The target is a FlgD/Vpr Ig-like domain-containing protein from a Gemmatimonadota bacterium.

Target sequence, possibly one domain of the protein: MHANAPNPFNAETIISFDLPDAGEARLAVFNLAGQQVAQLIDRPLDAGHHTYRWNARTDDGRPLATGVYLYRLEALGMIRSGKRLLLR

Starting nanobody, numbered sequentially like the target: QVQLQESGGGLVQAGGSLRLSCAASGYTDGIDVMGWYRQAPGKEREFVAAIDDDGRTVYADSVKGRFTISRDNAKNTVYLQMNSLKPEDTAVYYCAAVILKPRIAVYWGQGTQVTVSS

Co-folded model of the target and the binder:
């Protein structure tokens, strides 16, 4: 509850993706200065559908400020990206 | 590949208004987000406001109710209407643009000075 109150932007904190094969996956969040603020996944994942709820916090547990954040998923030699407009 | 040019900065008295503009040129078709950050001397660059390609906006708490971000997609230009300016708003204002595809890229303008005198 503390990371994101329910609102349209909070509904957009769920990150979903499909992996056609098992493999290493890395999911990280960056600010617009290019600094990594969180690493959400860095481990092997099975093939299939994956859902991860991002709590809008840094790796040391601090809440992120209002702003624009970018996520980057690297898996199976591919890169996927998205954005989140975080309202506090 | 994207160039951002800010304009509209200047000197204004407290309580006054300014409108900043940021025009994007180059490979602009992929811009997903445009926004404004500011940096006062001796401080880190801080978020001000952003607008995405769907028109959704977010504002820093310090500017809510006083600043309005808007966009003209036909001109690839974003605007920041700044009302009720305070000396604390004095900073260099930087435009940013984010492209997500094919790879994430973030572009910054050169900045425009806003000075609010008391």
């Amino acid at each position: 509850m503390h990371a994101n109150a329910p609102n349209p932007f909070n509904a957009e904190t769920i990150i979903s993706f499909d992996l056609p094969d098992a493999g290493e996956a890395r999911l990280a969040v960056f600010n617009l200065a290019g600094q990594q603020v969180a690493q959400l996944i860095d481990r092997p994942l099975d093939a299939g559908h994956h859902t991860y709820r991002w709590n809008a916090r840094t790796d040391d547990g601090r809440p992120l400020a209002t702003g624009v954040y970018l996520y980057r998923l690297e898996a199976l030699g591919m890169i996927r990206s998205g954005k989140r407009l975080l309202l506090r | 590949q994207v160039q951002l040019q800010e304009s509209g900065g200047g000197l204004v008295q407290a309580g006054g208004s300014l409108r900043l503009s940021c025009a994007a040129s180059g490979y602009t078709d992929g811009i997903d987000v445009m926004g404004w950050y500011r940096q006062a001397p001796g401080k880190e660059r801080e978020f001000v406001a952003a607008i995405d390609d769907d028109g959704r906006t977010v504002y820093a708490d310090s500017v809510k109710g006083r600043f309005t971000i808007s966009r003209d997609n036909a001109k690839n230009t974003v605007y920041l209407q700044m009302n009720s300016l305070k000396p604390e708003d004095t900073a260099v204002y930087y435009c940013a643009a984010v492209i997500l595809k094919p790879r994430i890229a973030v572009y910054w303008g050169q900045g425009t000075q806003v000075t609010v005198s008391s």

All structures and effects on binding described here come from computation, and none has been measured.

## Mutant 1: V33T

The substitution V33T, in the nanobody's CDR1, is predicted to boost binding. Val33 rests against the target's Val68 and Lys83, whereas Thr33 keeps only the contact with Val68. Threonine has nearly the same branched shape as valine, with a hydroxyl in place of one methyl group. A small, more polar residue may suit a spot between a hydrophobic side chain and a charged one, though no new contact accounts for the gain. This mutant becomes the working design.

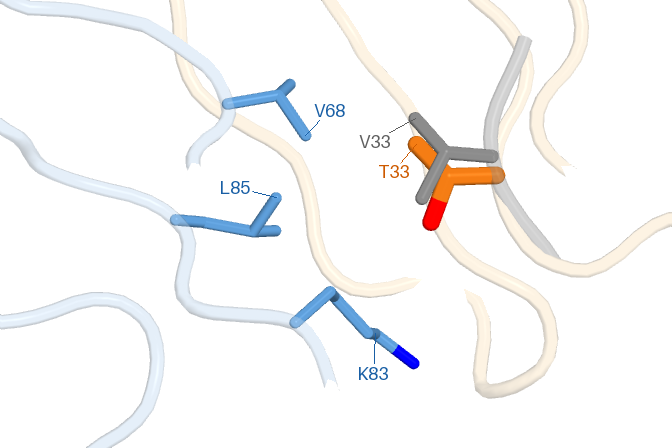
V33T near target Val68, Lys83 and Leu85, with the old side chain in gray, the new one in orange and the target's residues in blue. Each close-up shows one of several predicted models, with close polar atoms joined by dashes; the text counts only contacts that most of the models share.

## Mutant 2: V106I

With V106I in CDR3, computed binding stays about the same. Val106 touches the target's Leu32, and the slightly longer isoleucine reaches Leu70 as well. This leucine patch evidently has room for another methyl group, but the added contact brings no clear benefit. The working design keeps its valine.

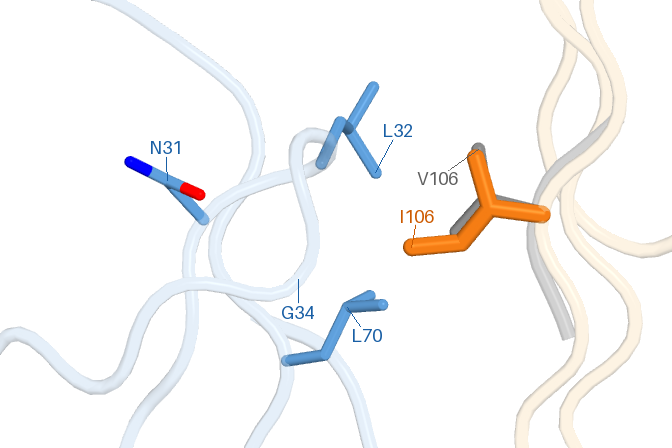
V106I with target Asn31, Leu32, Gly34 and Leu70.

## Mutant 3: T33M

Back in CDR1, T33M is predicted to destabilize the complex severely. Methionine still meets the target's Val68 and extends to Arg84, but the nanobody shifts on the surface. Its Val58 picks up target Leu86, while its Asp32 loses the salt bridge to target Lys83 and its Asp52 no longer lies against that lysine. The likely reading is that a long side chain cannot fit here without displacing the nanobody, and the new contacts are a poor exchange for the old. Thr33 stays.

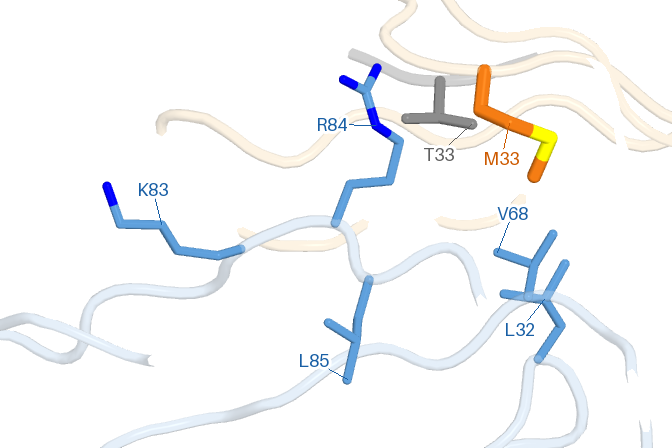
T33M with target Leu32, Val68, Lys83, Arg84 and Leu85.

## Mutant 4: D32G

Computed binding goes down sharply with D32G. In the working design, CDR1's Asp32 lies along the target's Lys83 and pairs with its positive charge; glycine makes no lasting contact with the target. The loss spreads to CDR2, where Asp52 and Asp53 also give up their salt bridges to Lys83. These aspartates seem to form an acidic cradle for the lysine, one that depends on Asp32 to hold together. The substitution is dropped.

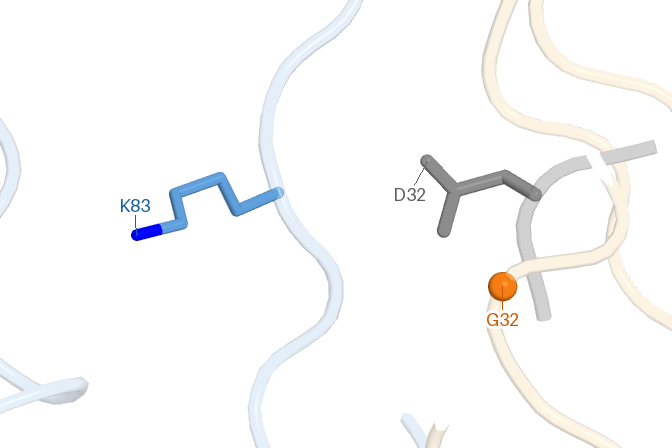
D32G beside target Lys83.

## Mutant 5: D52L

In CDR2, D52L is predicted to diminish binding. Leucine is close to aspartate in size and still touches the target's Lys83 and Leu85, but it cannot form the salt bridge to the lysine. The nanobody's Asp53 loses its own bridge, and its Val98 parts from target Leu70. A potentially repulsive approach of nanobody Arg56 to Lys83 also disappears, without rescuing the result. Filling the space at position 52 appears to be insufficient without the charge, and Asp52 is retained.

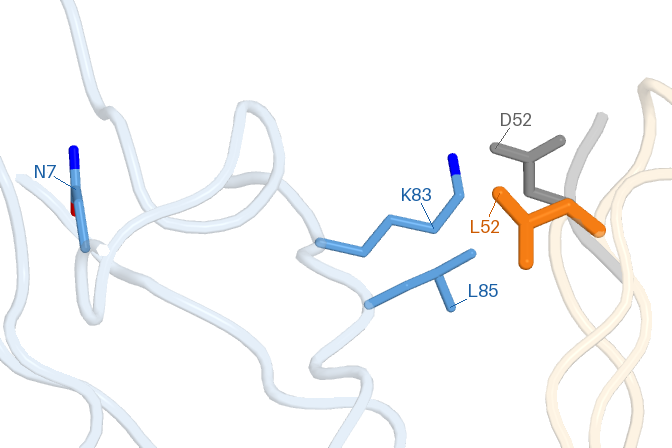
D52L among target Asn7, Lys83 and Leu85.

## Mutant 6: D32S

Putting serine at position 32, D32S, makes computed binding go down. The salt bridge to target Lys83 is gone, and Ser32 only grazes target Arg84 as the nanobody settles into a different position. Its Asp52 leaves Lys83 and Leu85 to form a salt bridge with Arg84, and its Thr33 hydrogen-bonds to the same arginine. This alternative pairing may explain why serine costs less than glycine, but it does not match the original arrangement. The working design keeps Asp32.

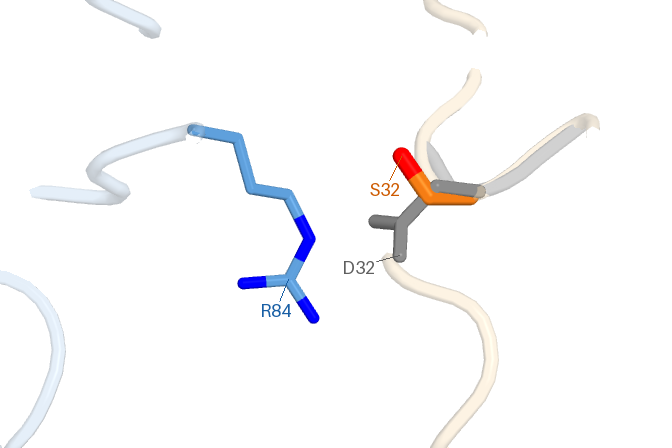
D32S near target Arg84, with the old binder laid onto the new pose.

## Mutant 7: R103D

The charge reversal R103D, in CDR3, is predicted to stabilize the complex. Arg103 has no persistent partner on the target, whereas Asp103 forms a salt bridge with target Arg72 and leans against Ile79. Nanobody Leu100 gains a contact with target Ser81, and nanobody Arg56 no longer sits close to the like charge of Lys83. Most plausibly, an acid complements Arg72 where an arginine could only repel it, and so helps seat the loop on the target's strands. R103D joins V33T in the working design.

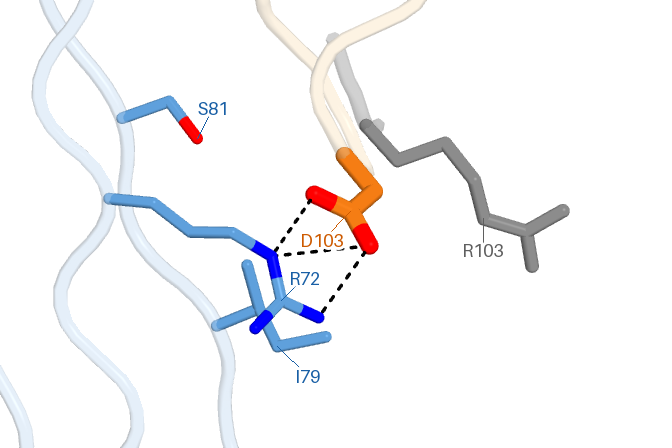
R103D with target Arg72, Ile79 and Ser81.

## Mutant 8: L100Y

Nearby in CDR3, L100Y is predicted to diminish binding greatly. Leu100 lies across the target's Ser81, Gly82 and Lys83, where the absence of a side chain on the glycine allows a close approach to the strand. The tyrosine mutant cannot be placed reliably on the target, so its contacts are unknown. A long, rigid ring may be too much for the space that leucine fills. Leu100 remains.

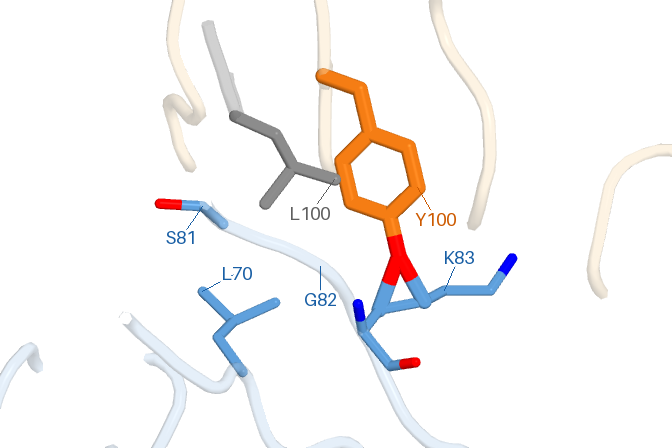
L100Y with target Leu70, Ser81, Gly82 and Lys83.

## Mutant 9: T33Y

With T33Y, computed binding falls steeply. Threonine's contact with target Val68 has no counterpart to compare, because the mutant yields no trustworthy model of the complex. Taken with methionine, the result suggests a size limit at position 33: compact valine and threonine fit, and both larger residues fare much worse. The working design is unchanged.

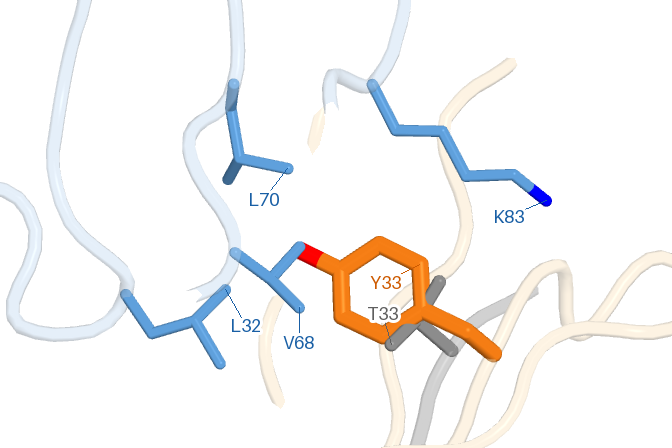
T33Y with target Leu32, Val68, Leu70 and Lys83.

## Mutant 10: D32H

D32H is predicted to destabilize the complex substantially. Histidine still touches the target's Lys83, but it has no negative charge with which to make a salt bridge. Around it, nanobody Thr33 comes away from target Val68, and nanobody Asp52 from Lys83 and Leu85. Glycine, serine and histidine differ widely in size and all fall short, which points to the carboxylate as the feature that matters. Asp32 is kept.

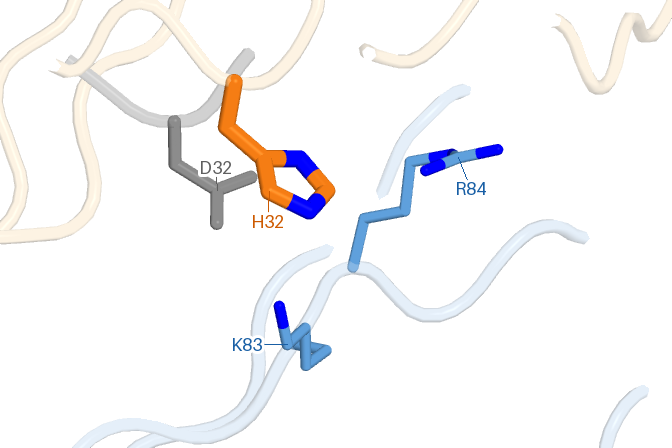
D32H beside target Lys83 and Arg84.

## Mutant 11: D53F

The CDR2 substitution D53F leaves computed binding essentially level. The salt bridge from Asp53 to target Lys83 is lost, and the phenylalanine finds no stable contact. Nanobody Arg56 moves near Lys83 again, and nanobody Val58 loses touch with target Pro8. That these changes cost so little suggests Asp53 is a peripheral member of the acidic cradle, dispensable while Asp32 and Asp52 remain. With nothing gained, the substitution is not carried forward.

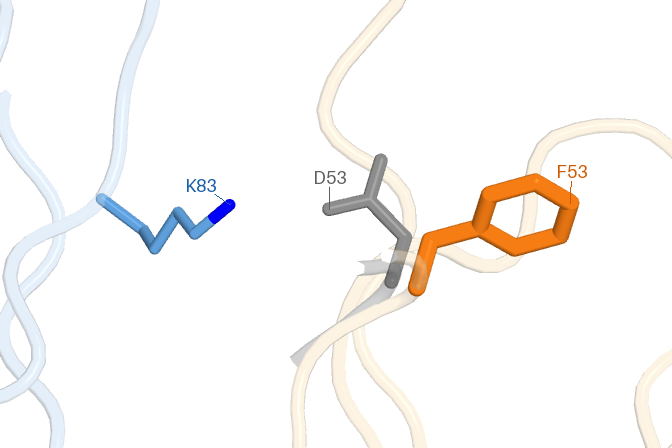
D53F near target Lys83.

## Mutant 12: A50G

A50G, also in CDR2, is predicted to have little effect on binding. Ala50 only brushes the target's Val68, and glycine gives up even that. The nanobody's framework residue Phe47 now reaches Val68, perhaps making up for the missing methyl group, while its Arg56 again approaches target Lys83. The alanine seems to contribute little, but removing it offers no advantage, so it stays.

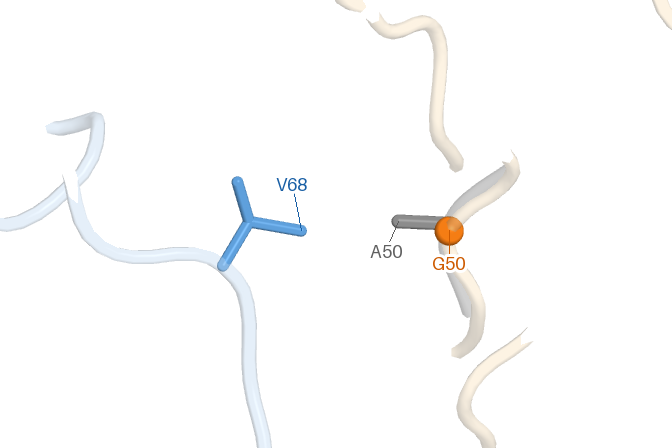
A50G next to target Val68.

## Mutant 13: R56N

Computed binding goes up with R56N in CDR2. Arg56 hydrogen-bonds to the backbone of target Asn7 and rests on Pro8. Asparagine keeps the proline contact and loses the hydrogen bond, while nanobody Asp52 forms a new one to Asn7. The shorter side chain may let Asp52 engage this loop of the target. It also removes a positive charge that strays toward Lys83 in several other mutants, although that approach is already absent from the design it is compared with. R56N is added to the working design.

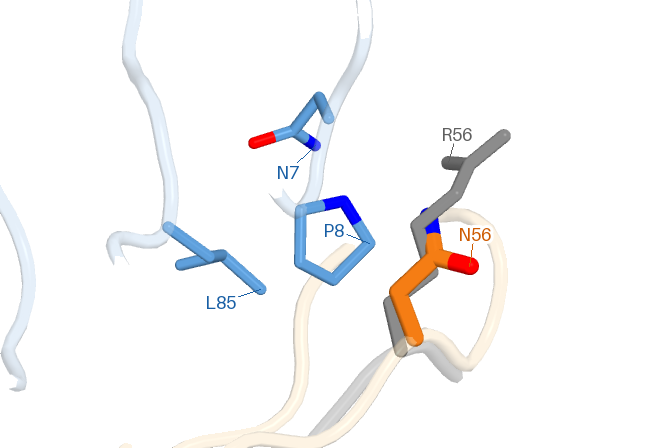
R56N with target Asn7, Pro8 and Leu85.

## Mutant 14: V106I

Tried again, now alongside Asp103 and Asn56, V106I produces no appreciable change in computed binding. As before, isoleucine touches target Leu70 in addition to Leu32. This time the nanobody's Ile104 also loses its contact with target Arg72. Valine and isoleucine look interchangeable here in both backgrounds, and Val106 is retained.

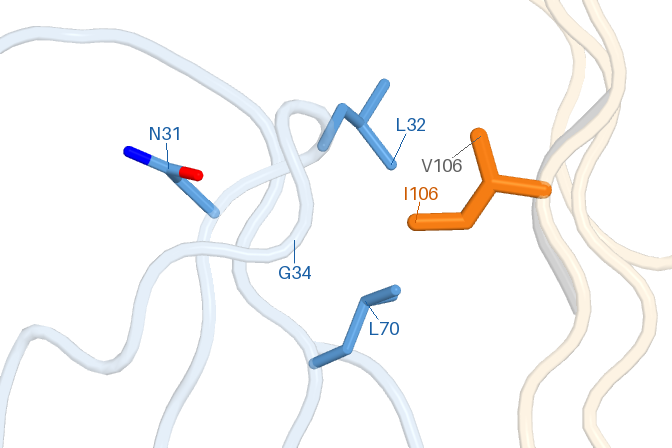
V106I in the updated design, with target Asn31, Leu32, Gly34 and Leu70.

## Mutant 15: D103P

In CDR3, D103P is predicted to diminish binding. Proline preserves neither the salt bridge to target Arg72 nor the contact with Ile79. The neighboring nanobody residue Pro102 takes over at Ile79, but Leu100 parts from target Ser81 and Ile104 from Arg72. Proline's backbone constraint may contribute, yet aspartate outperforms both arginine and proline, which suggests that the acid is useful in itself, beyond removing a positive charge. Asp103 stays.

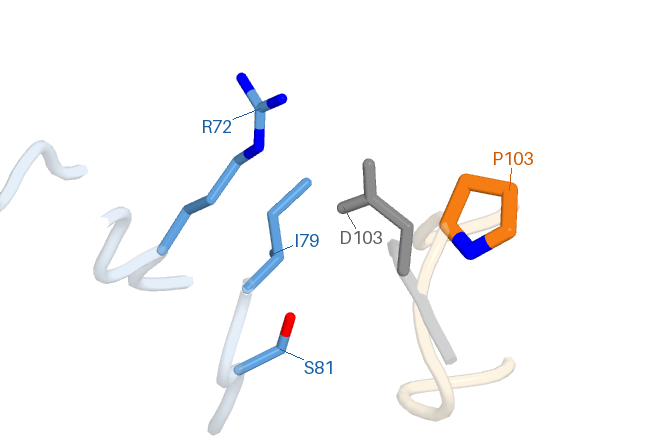
D103P with target Arg72, Ile79 and Ser81.

## Mutant 16: V106E

V106E sends computed binding down by a wide margin. Where valine sits against target Leu32, glutamate makes only glancing contact with Leu32 and Leu70, and nanobody Ile104 loses target Arg72. That last change also occurs with V106I at little cost, so it is unlikely to be the main cause. More probably, the leucines offer no partner for a carboxylate, which is costly to shield from water. The working design keeps Val106.

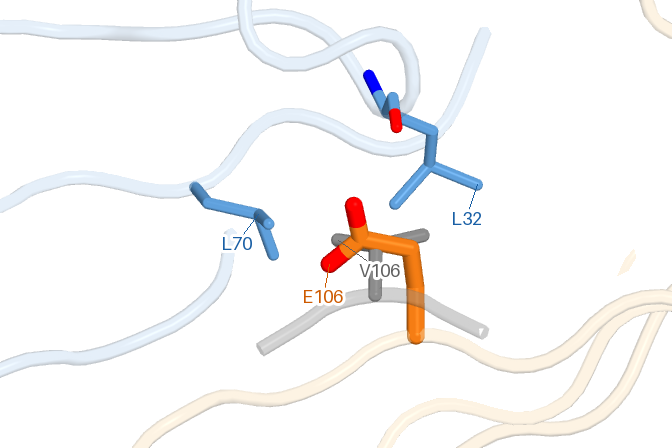
V106E against target Leu32 and Leu70.

## Mutant 17: D52L

Repeated in the current background, D52L is predicted to destabilize the complex strongly. Leucine again touches the target's Lys83 and Leu85, but now forfeits the hydrogen bond to Asn7 as well as the salt bridge to Lys83. Nanobody Asn56 and Val58 both lift away from target Pro8. The penalty is larger than before, plausibly because Asp52 has taken on an additional role since R56N. The substitution is rejected.

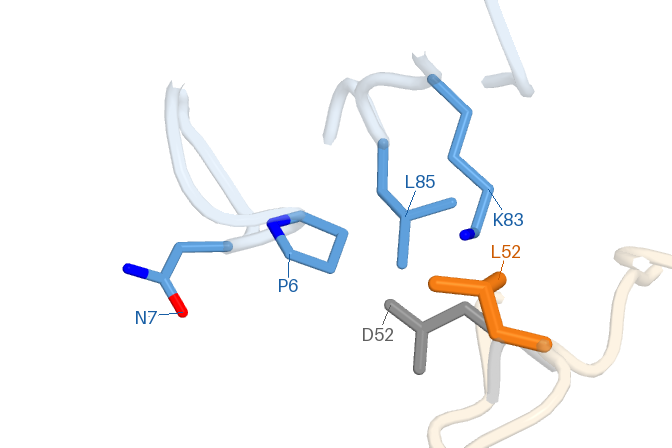
D52L in the updated design, with target Pro6, Asn7, Lys83 and Leu85.

## The resulting design

The best design overall carries V33T, R103D and R56N. It is predicted to bind much better than the starting nanobody, and its interface is modelled with confidence.

Its sequence: QVQLQESGGGLVQAGGSLRLSCAASGYTDGIDTMGWYRQAPGKEREFVAAIDDDGNTVYADSVKGRFTISRDNAKNTVYLQMNSLKPEDTAVYYCAAVILKPDIAVYWGQGTQVTVSS

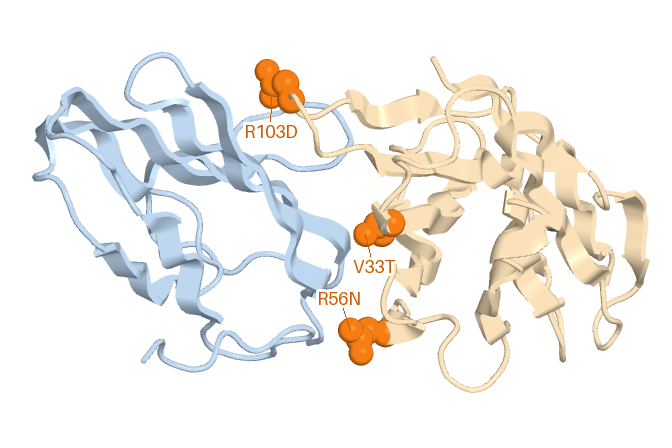
The whole final complex, with the target in pale blue, the nanobody in pale orange and the side chains that differ from the start as orange spheres.

## What the predictions favor

The predictions favor acidic side chains facing the target's positive charges. Target Lys83 is central and is best met by aspartates at nanobody positions 32 and 52, with Asp53 optional. Target Arg72 rewards an aspartate at 103. At 56, asparagine is preferred to arginine, keeping the contact with target Pro8 while Asp52 bonds to Asn7.

The remaining positions call for a close fit: a compact residue, preferably threonine, at 33 against target Val68; leucine at 100 over target Ser81 to Lys83; and valine or isoleucine at 106 against target Leu32. The nanobody's Tyr37, Val98, Ile104 and Trp108 also cover the patch formed by target Leu32 and Leu70, its Phe47 meets Thr66 and Gly67, and its Val58 meets Pro8, Leu85 and Leu87, though none of these nanobody residues is varied here.

The changes to avoid are loss of the acid at 32, 52 or 103, larger side chains at 33, tyrosine at 100, and a charge such as glutamate against the target's leucines at 106.